Designing a minibinder for the toxin RelE

The target is the addiction module toxin RelE from an Actinomycetota bacterium.

Target sequence: MPSLIQYLEDFNGETPFIRWFFESLTQEEQDFVDFVLDGVLSSSGIDLLSGNWLKDLGDNLYQLRLRILGSDGRARILLRVFLTFFPNDEILIISGYCKLRNPGSANQKFEIDRAKQLLKQWKSKSDTMWNPT

Starting binder sequence: MTNVQKFLDFMKKNPDDAFELKFKDGTKAFVQYYKDNKYPLAYQDENGEPAFKIVSRKELEDYLEKHKDDAKVKVIGSSGGGSSEDELEKFKLN

Modelled complex:
């Protein structure tokens, strides 16, 4: 059964992943990411760890790793998408960045730390909605 | 018309559906129709590393012909969310 894909909303009601998605990606890249999220991630979920699609960052935080290749076989973009898994086959997409356009280990640590902060804030907002009893 | 060509036509008529290819070694690929005879293909290379590219119909046909005896097809999508094992027989590629 495919997982439901949801996108994290911050305290301002904005969706950081969606903003990045439209601001940072071309239409073709957007359609590729949609295919991966709705097709690959939704259908395979956590099993993607065994196929190197996901990296476990601890505390139920995962990084989806995507190489987009050009017609010449060279990588055109390296995407990183941060997400977490919930019971009941739901997946929360937190944030994303393009590694090739923002290289360096400091940028990756910043993006991981930001994803952790977004998830922490979301959990504090969502406790009454997610755990009503 | 070959079964691969029939499958390609089916994908083109159902752009909201994605299709999983499960190989005998347990690895997977995913394919869909996008537009303008372009097909997104997500696959795992020989090192198990995921890769994605958008391929032409001819490139996808060649890929499917290469793998037709090894792949089982599963429909993934909003309209095809029923018993996907019952639908696998529709898409025998060989």
């Amino acid at each position: 059964m495919p997982s439901l894909i949801q996108y994290l909303e911050d305290f301002n009601g904005e969706t950081p992943f969606i903003r990045w998605f439209f601001e940072s990606l071309t239409q073709e890249e957007q359609d590729f990411v949609d295919f991966v999220l709705d097709g690959v991630l939704s259908s395979s979920g956590i099993d993607l760890l065994s196929g190197n699609w996901l990296k476990d960052l601890g505390d139920n935080l995962y990084q989806l790793r995507l190489r987009i290749l050009g017609s010449d076989g060279r990588a055109r973009i390296l995407l990183r998408v941060f997400l977490t898994f919930f019971p009941n086959d739901e997946i929360l997409i937190i944030s994303g960045y393009c590694k090739l356009r923002n290289p360096g280990s400091a940028n990756q640590k910043f993006e991981i730390d930001r994803a952790k902060q977004l998830l922490k804030q979301w959990k504090s907002k969502s406790d009454t909605m997610w755990n009503p009893t | 018309m070959t079964n691969v060509q029939k499958f390609l036509d089916f994908m083109k008529k159902n752009p909201d559906d994605a299709f999983e290819l499960k190989f005998k070694d347990g690895t997977k690929a995913f394919v869909q129709y996008y537009k303008d005879n372009k097909y997104p293909l997500a696959y795992q290379d020989e090192n198990g590393e995921p890769a994605f590219k958008i391929v032409s119909r001819k490139e996808l046909e060649d890929y499917l012909e290469k793998h037709k005896d090894d792949a089982k097809v599963k429909v993934i999508g909003s309209s095809g969310g029923g018993s996907s094992e019952d639908e696998l027989e529709k898409f025998k590629l060989n």

All structures and effects on binding here are computed rather than measured, so they may be mistaken.

Round 1. Problem: What does L41F, on the binder's third strand, do to the starting design? Solution: It is predicted to leave binding about the same. Leucine and phenylalanine both merely graze the target's F35, while binder F30 loses its contact with that residue. The starting design remains the current lead.

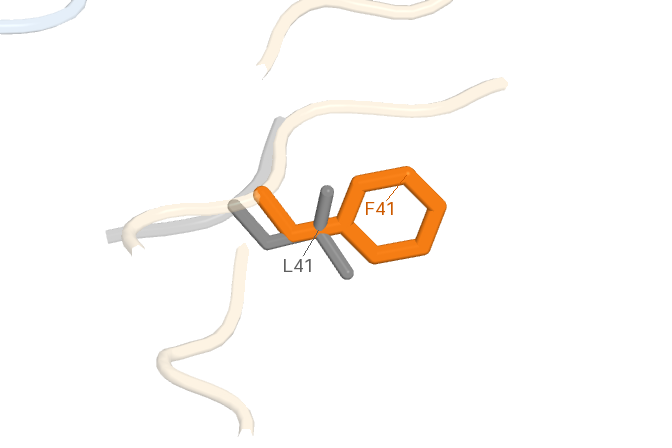
L41F has no target residue near enough to draw; close-ups show the old side chain in gray, the new in orange and target residues in blue. Only one of the repeated predictions is pictured each time, with dashes for its possible hydrogen bonds; the text follows the consensus of the predictions, so the two can differ.

Round 2. Problem: How do A42W and Q44K, both on the third strand, fare together? Solution: The variant is predicted to bind worse. In the current lead, A42 nestles against the target's F35 and W53, and Q44 hydrogen-bonds to the backbone of target G51. The variant cannot be placed reliably on RelE. Tryptophan may be too bulky for alanine's space, but either replacement could be responsible.

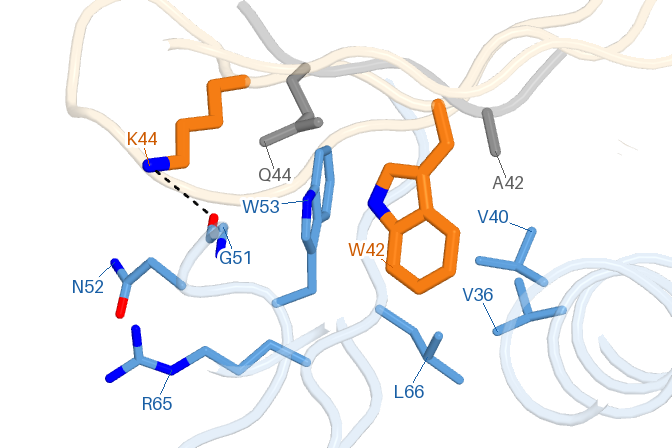
A42W and Q44K, with target residues including V40, G51 and W53.

Round 3. Problem: What about F30A on the second strand with E49D on the fourth? Solution: This pair is predicted to weaken binding. Beforehand, F30 lies against the target's F35 and V40, and E49 forms a salt bridge with target R65. Afterward, the binder's position is uncertain. Losing the ring plausibly costs hydrophobic contact, though the two effects cannot be separated.

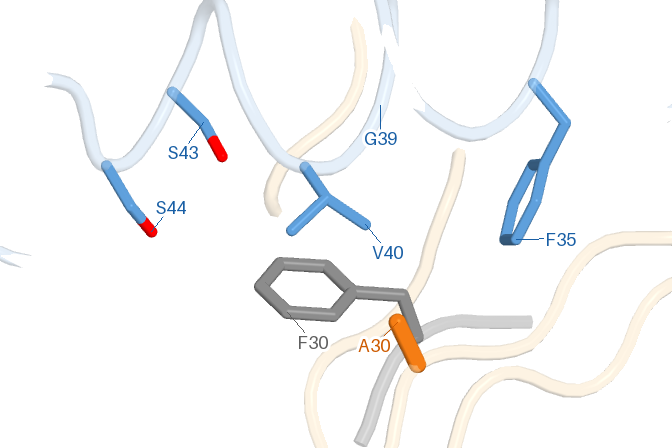
F30A near the target's F35, V40, S43 and S44.

Round 4. Problem: What happens when E49K reverses a charge on the fourth strand? Solution: The result is expected to be a weaker binder. The glutamate that pairs with target R65 is gone, and no dependable model of the complex emerges. A likely reason is repulsion between lysine and the target's R65 and R67.

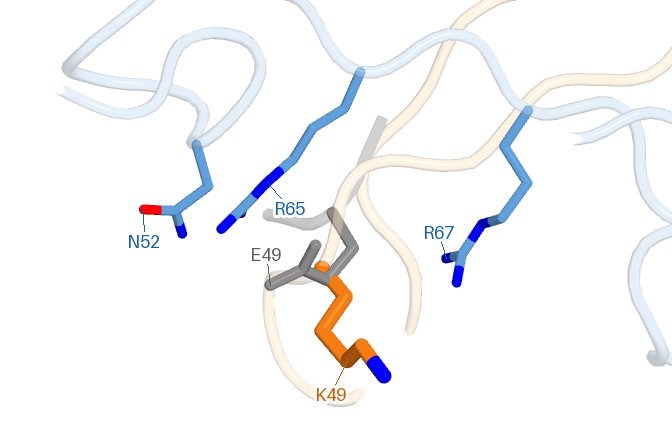
E49K beside the target's N52, R65 and R67.

Round 5. Problem: How does a large aromatic side chain, E49W, do at the same spot? Solution: Predicted binding is about the same, so the current lead stays. Tryptophan trades the salt bridge for packing against the target's N52 and R65. Elsewhere, the binder gains hydrogen bonds through E20 and P50 but loses some packing through A42 and I54. The salt bridge appears dispensable.

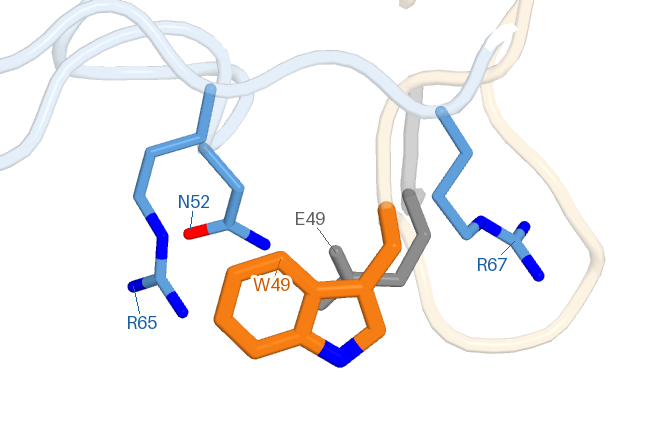
E49W with the target's N52, R65 and R67.

Round 6. Problem: What is the effect of P50K on the fourth strand? Solution: It is predicted to weaken binding. Proline rests against the target's N52 and W53, and its backbone hydrogen-bonds to target R67. With lysine, the binder has no convincing placement, perhaps because a long, charged side chain fits poorly beside that tryptophan.

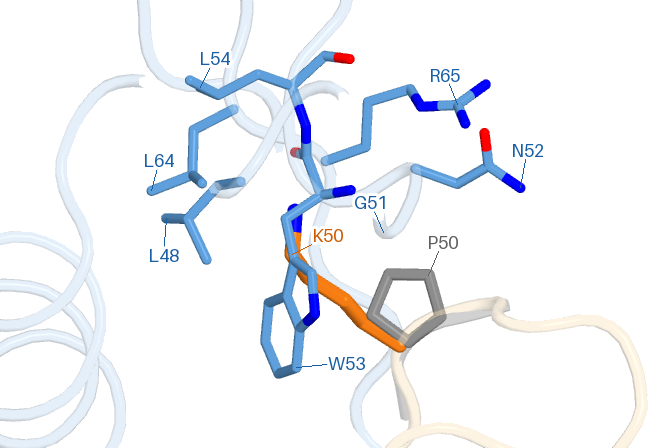
P50K, laid onto the earlier design's pose, near the target's N52, W53 and R65.

Round 7. Problem: Does adding a hydroxyl with F30Y change anything? Solution: The variant is predicted to bind about as well as the current lead and is not kept. The ring still meets target V40, exchanges target F35 for W53, and adds a hydrogen bond to target S44. The gains and the loss may cancel.

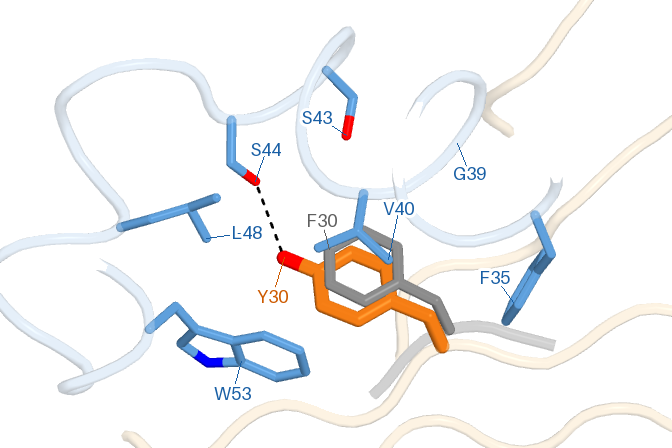
F30Y among the target's F35, V40, S44 and W53.

Round 8. Problem: What comes of swapping proline for alanine with P50A? Solution: Binding is expected to hold steady, and the current lead is unchanged. Alanine keeps the contact with target W53 but loses those with target N52 and R67, and binder F30 slips off target F35. A small side chain seems to suffice here.

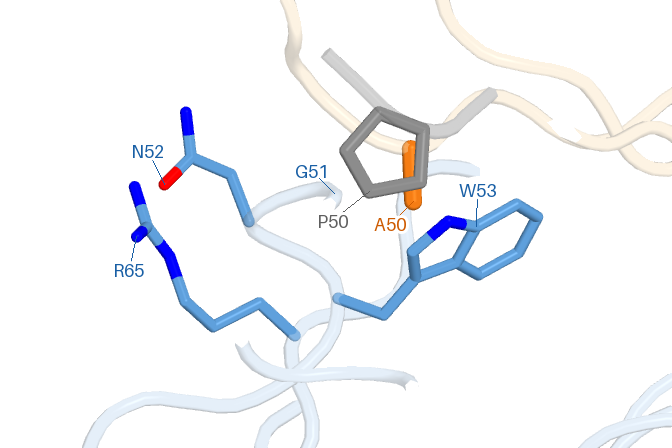
P50A next to the target's G51, N52, W53 and R65.

Round 9. Problem: What do F30W on the second strand and F52Y on the fourth do together? Solution: They are predicted to strengthen binding greatly, and both enter the current lead. W30 keeps the contacts with target F35 and V40, reaches target L48 and W53, and hydrogen-bonds to target S43. Y52 retains its backbone hydrogen bonds to the target's R67 and L69 and its packing with F32 and I68, while exchanging target F35 for V36, W53 and L66. Binder E49 loses its salt bridge. Fuller coverage of this hydrophobic surface probably explains the gain, though this round cannot divide the credit.

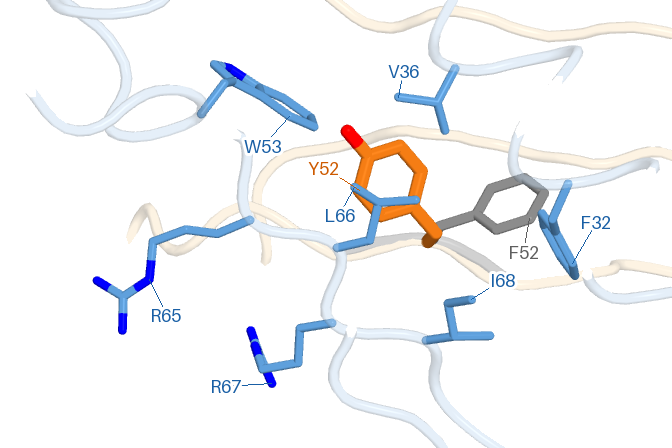
F52Y among the target's F32, V36, W53, L66 and I68.

Round 10. Problem: How does E20M, on the first strand, affect the new current lead? Solution: No real change in binding is predicted, and it is not adopted. Glutamate and methionine alike only brush the target's S43 and S44, so there is probably little for methionine to bury.

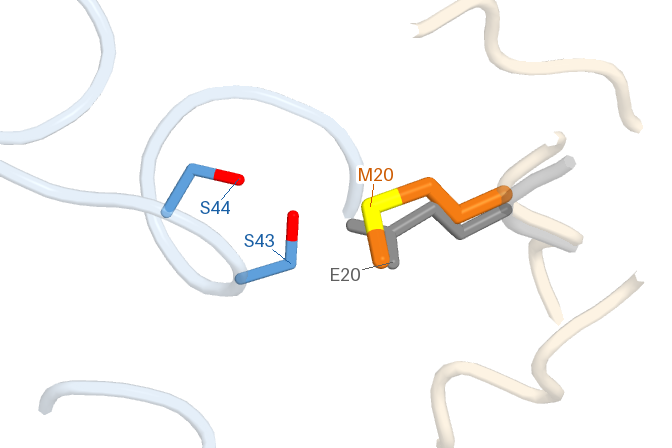
E20M near the target's S43 and S44.

Round 11. Problem: What if W30F restores the original phenylalanine while Y52 stays? Solution: This design is predicted to bind worse. The smaller ring still meets the target's F35, V40 and W53, but loses L48 and the hydrogen bond to S43. That isolates a contribution from binder W30, which stays, and suggests that its reach and ring NH matter.

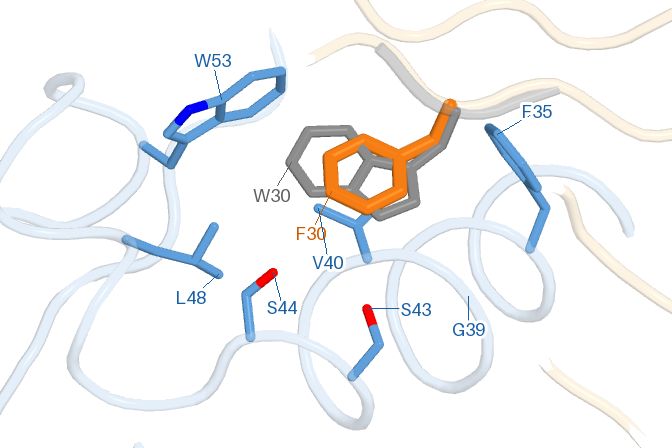
W30F with the target's F35, V40, S43, L48 and W53.

Round 12. Problem: How do the fourth-strand replacements E49Y and K53T fare as a pair? Solution: The variant is expected to be a far weaker binder. Position 49 only skims target R67 either way, while threonine settles against target L69, which lysine just grazes. Elsewhere, binder A42, Y52 and I54 lose contact with target F35, W53 and E28, respectively, and binder Y34, Q44 and G48 gain contacts. These mixed shifts do not explain so large a drop or single out either replacement.

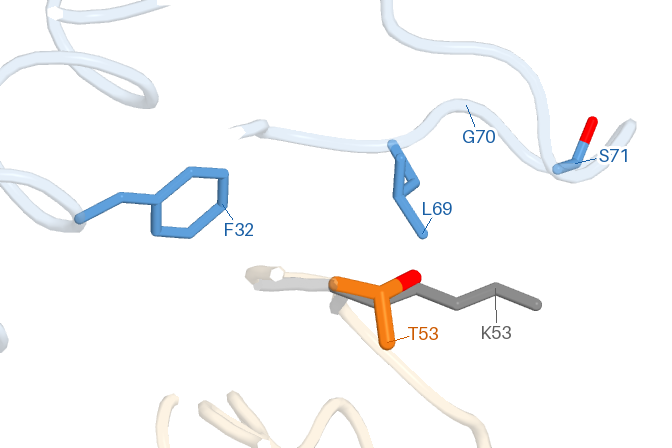
K53T beside the target's F32, L69, G70 and S71.

Round 13. Problem: What does P40F do on the third strand? Solution: It is predicted to strengthen binding and joins the current lead. Proline touches the target's F32 and F35; phenylalanine keeps both and extends to D31 on the same target helix. Binder E20 also gains a hydrogen bond to target S44. The larger ring probably covers this aromatic patch more fully.

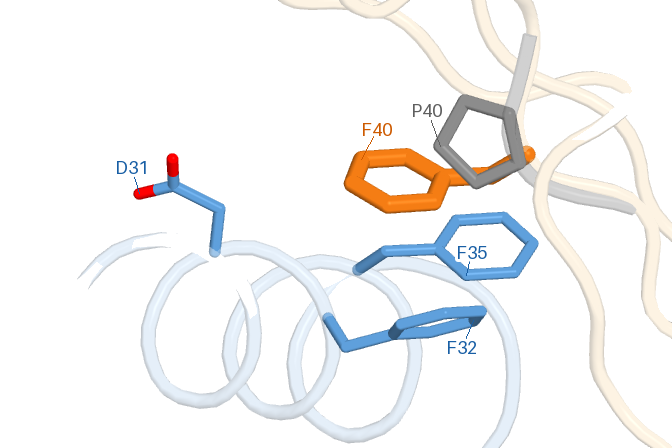
P40F against the target's D31, F32 and F35.

Round 14. Problem: Does a hydroxyl on that ring, F40Y, make a difference? Solution: Predicted binding stays about level, so F40 remains. Tyrosine keeps the same packing partners and hydrogen-bonds to the backbone of target D31. Binder Y52 picks up target F35, while binder I54 loses target E28. The new bond may simply replace one to water.

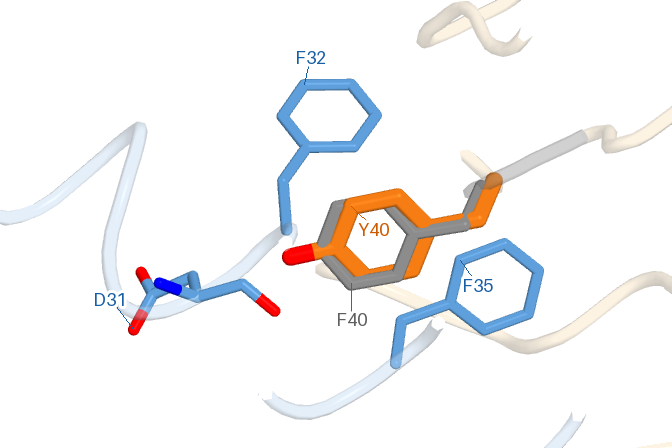
F40Y alongside the target's D31, F32 and F35.

Round 15. Problem: What follows from I54L on the fourth strand plus K90D on the third helix? Solution: The pair is expected to bind much like the current lead and is left out. Leucine keeps isoleucine's contact with target F32 but not with E28, and binder E49 gains packing against target R67. Position 90 makes no lasting contact with RelE with either charge.

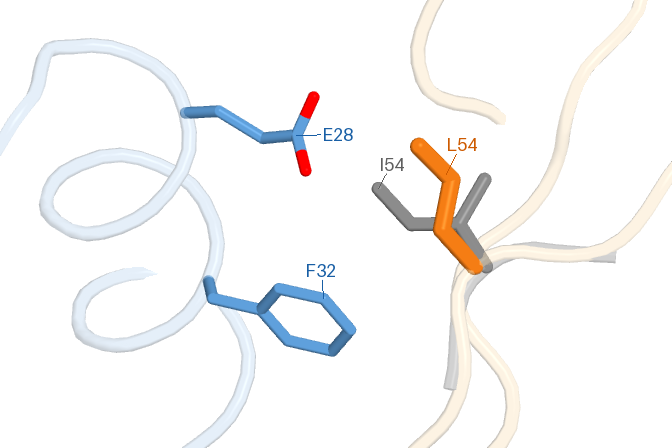
I54L near the target's E28 and F32.

Round 16. Problem: And what does I54L do alone? Solution: Again binding is predicted to be about the same, and I54 stays. Leucine holds on to target F32 and lets go of target E28, which suggests that the latter contact matters little.

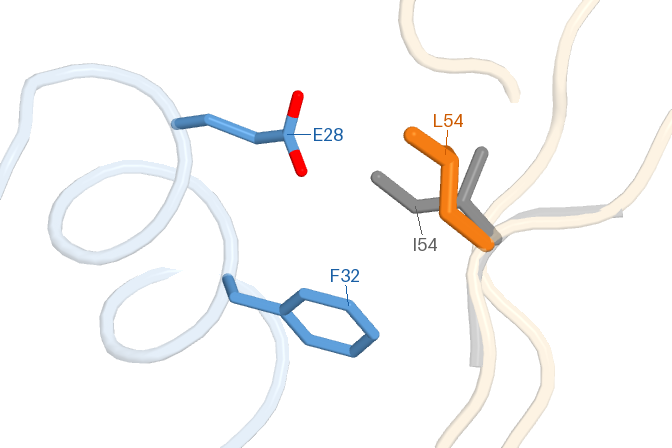
I54L as a single replacement, with the target's E28 and F32.

Round 17. Problem: How does the binder respond to F40I together with E49A? Solution: It is predicted to bind about equally well, and neither replacement is kept. Isoleucine meets the target's F32 and F35 but misses D31. Alanine preserves the backbone hydrogen bond to target R67, which needs no particular side chain. Binder Y52 and K53 gain contacts with target F35 and L69, respectively, possibly offsetting the loss.

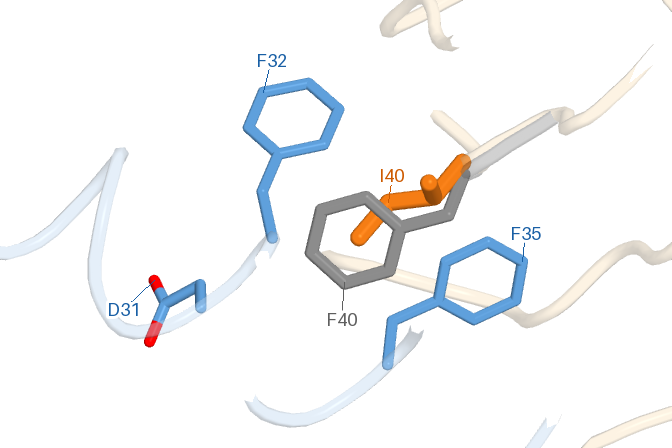
F40I beside the target's D31, F32 and F35.

The best design overall carries F30W, P40F and F52Y, and is predicted to bind far better than the starting design, with a confidently modelled interface.

Final binder sequence: MTNVQKFLDFMKKNPDDAFELKFKDGTKAWVQYYKDNKYFLAYQDENGEPAYKIVSRKELEDYLEKHKDDAKVKVIGSSGGGSSEDELEKFKLN

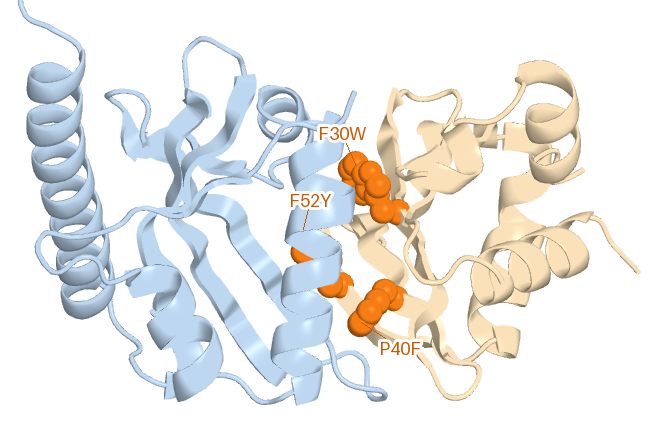
The whole final complex, with the target in pale blue, the binder in pale orange and the side chains of F30W, P40F and F52Y as orange spheres.

So what does RelE want from a binder? The predictions favor strands that lay large aromatic side chains over the target's F32, F35, V36, V40, L48 and W53. At binder position 30, tryptophan does better than phenylalanine, probably by combining wider packing with a hydrogen bond to target S43. Tyrosine at 52 accompanies it, though its own contribution is not isolated, and its backbone pairs with the target's strand at R67 and L69. Binder position 40 favors a sizeable hydrophobic side chain: phenylalanine improves on proline, and tyrosine does about as well, as does isoleucine alongside E49A.

Around this core, the modelled interface has polar links from binder Y34, Q44 and D45 to target D31, G51 and R67, respectively. Binder position 50 suits a compact proline or alanine, and position 49 need not be acidic, while positions 20, 41, 54 and 90 tolerate the replacements tried. The predictions argue against lysine at 49 or 50, near the target's arginines. They also disfavor A42W with Q44K, F30A with E49D, and especially E49Y with K53T, without revealing which member of each pair is at fault.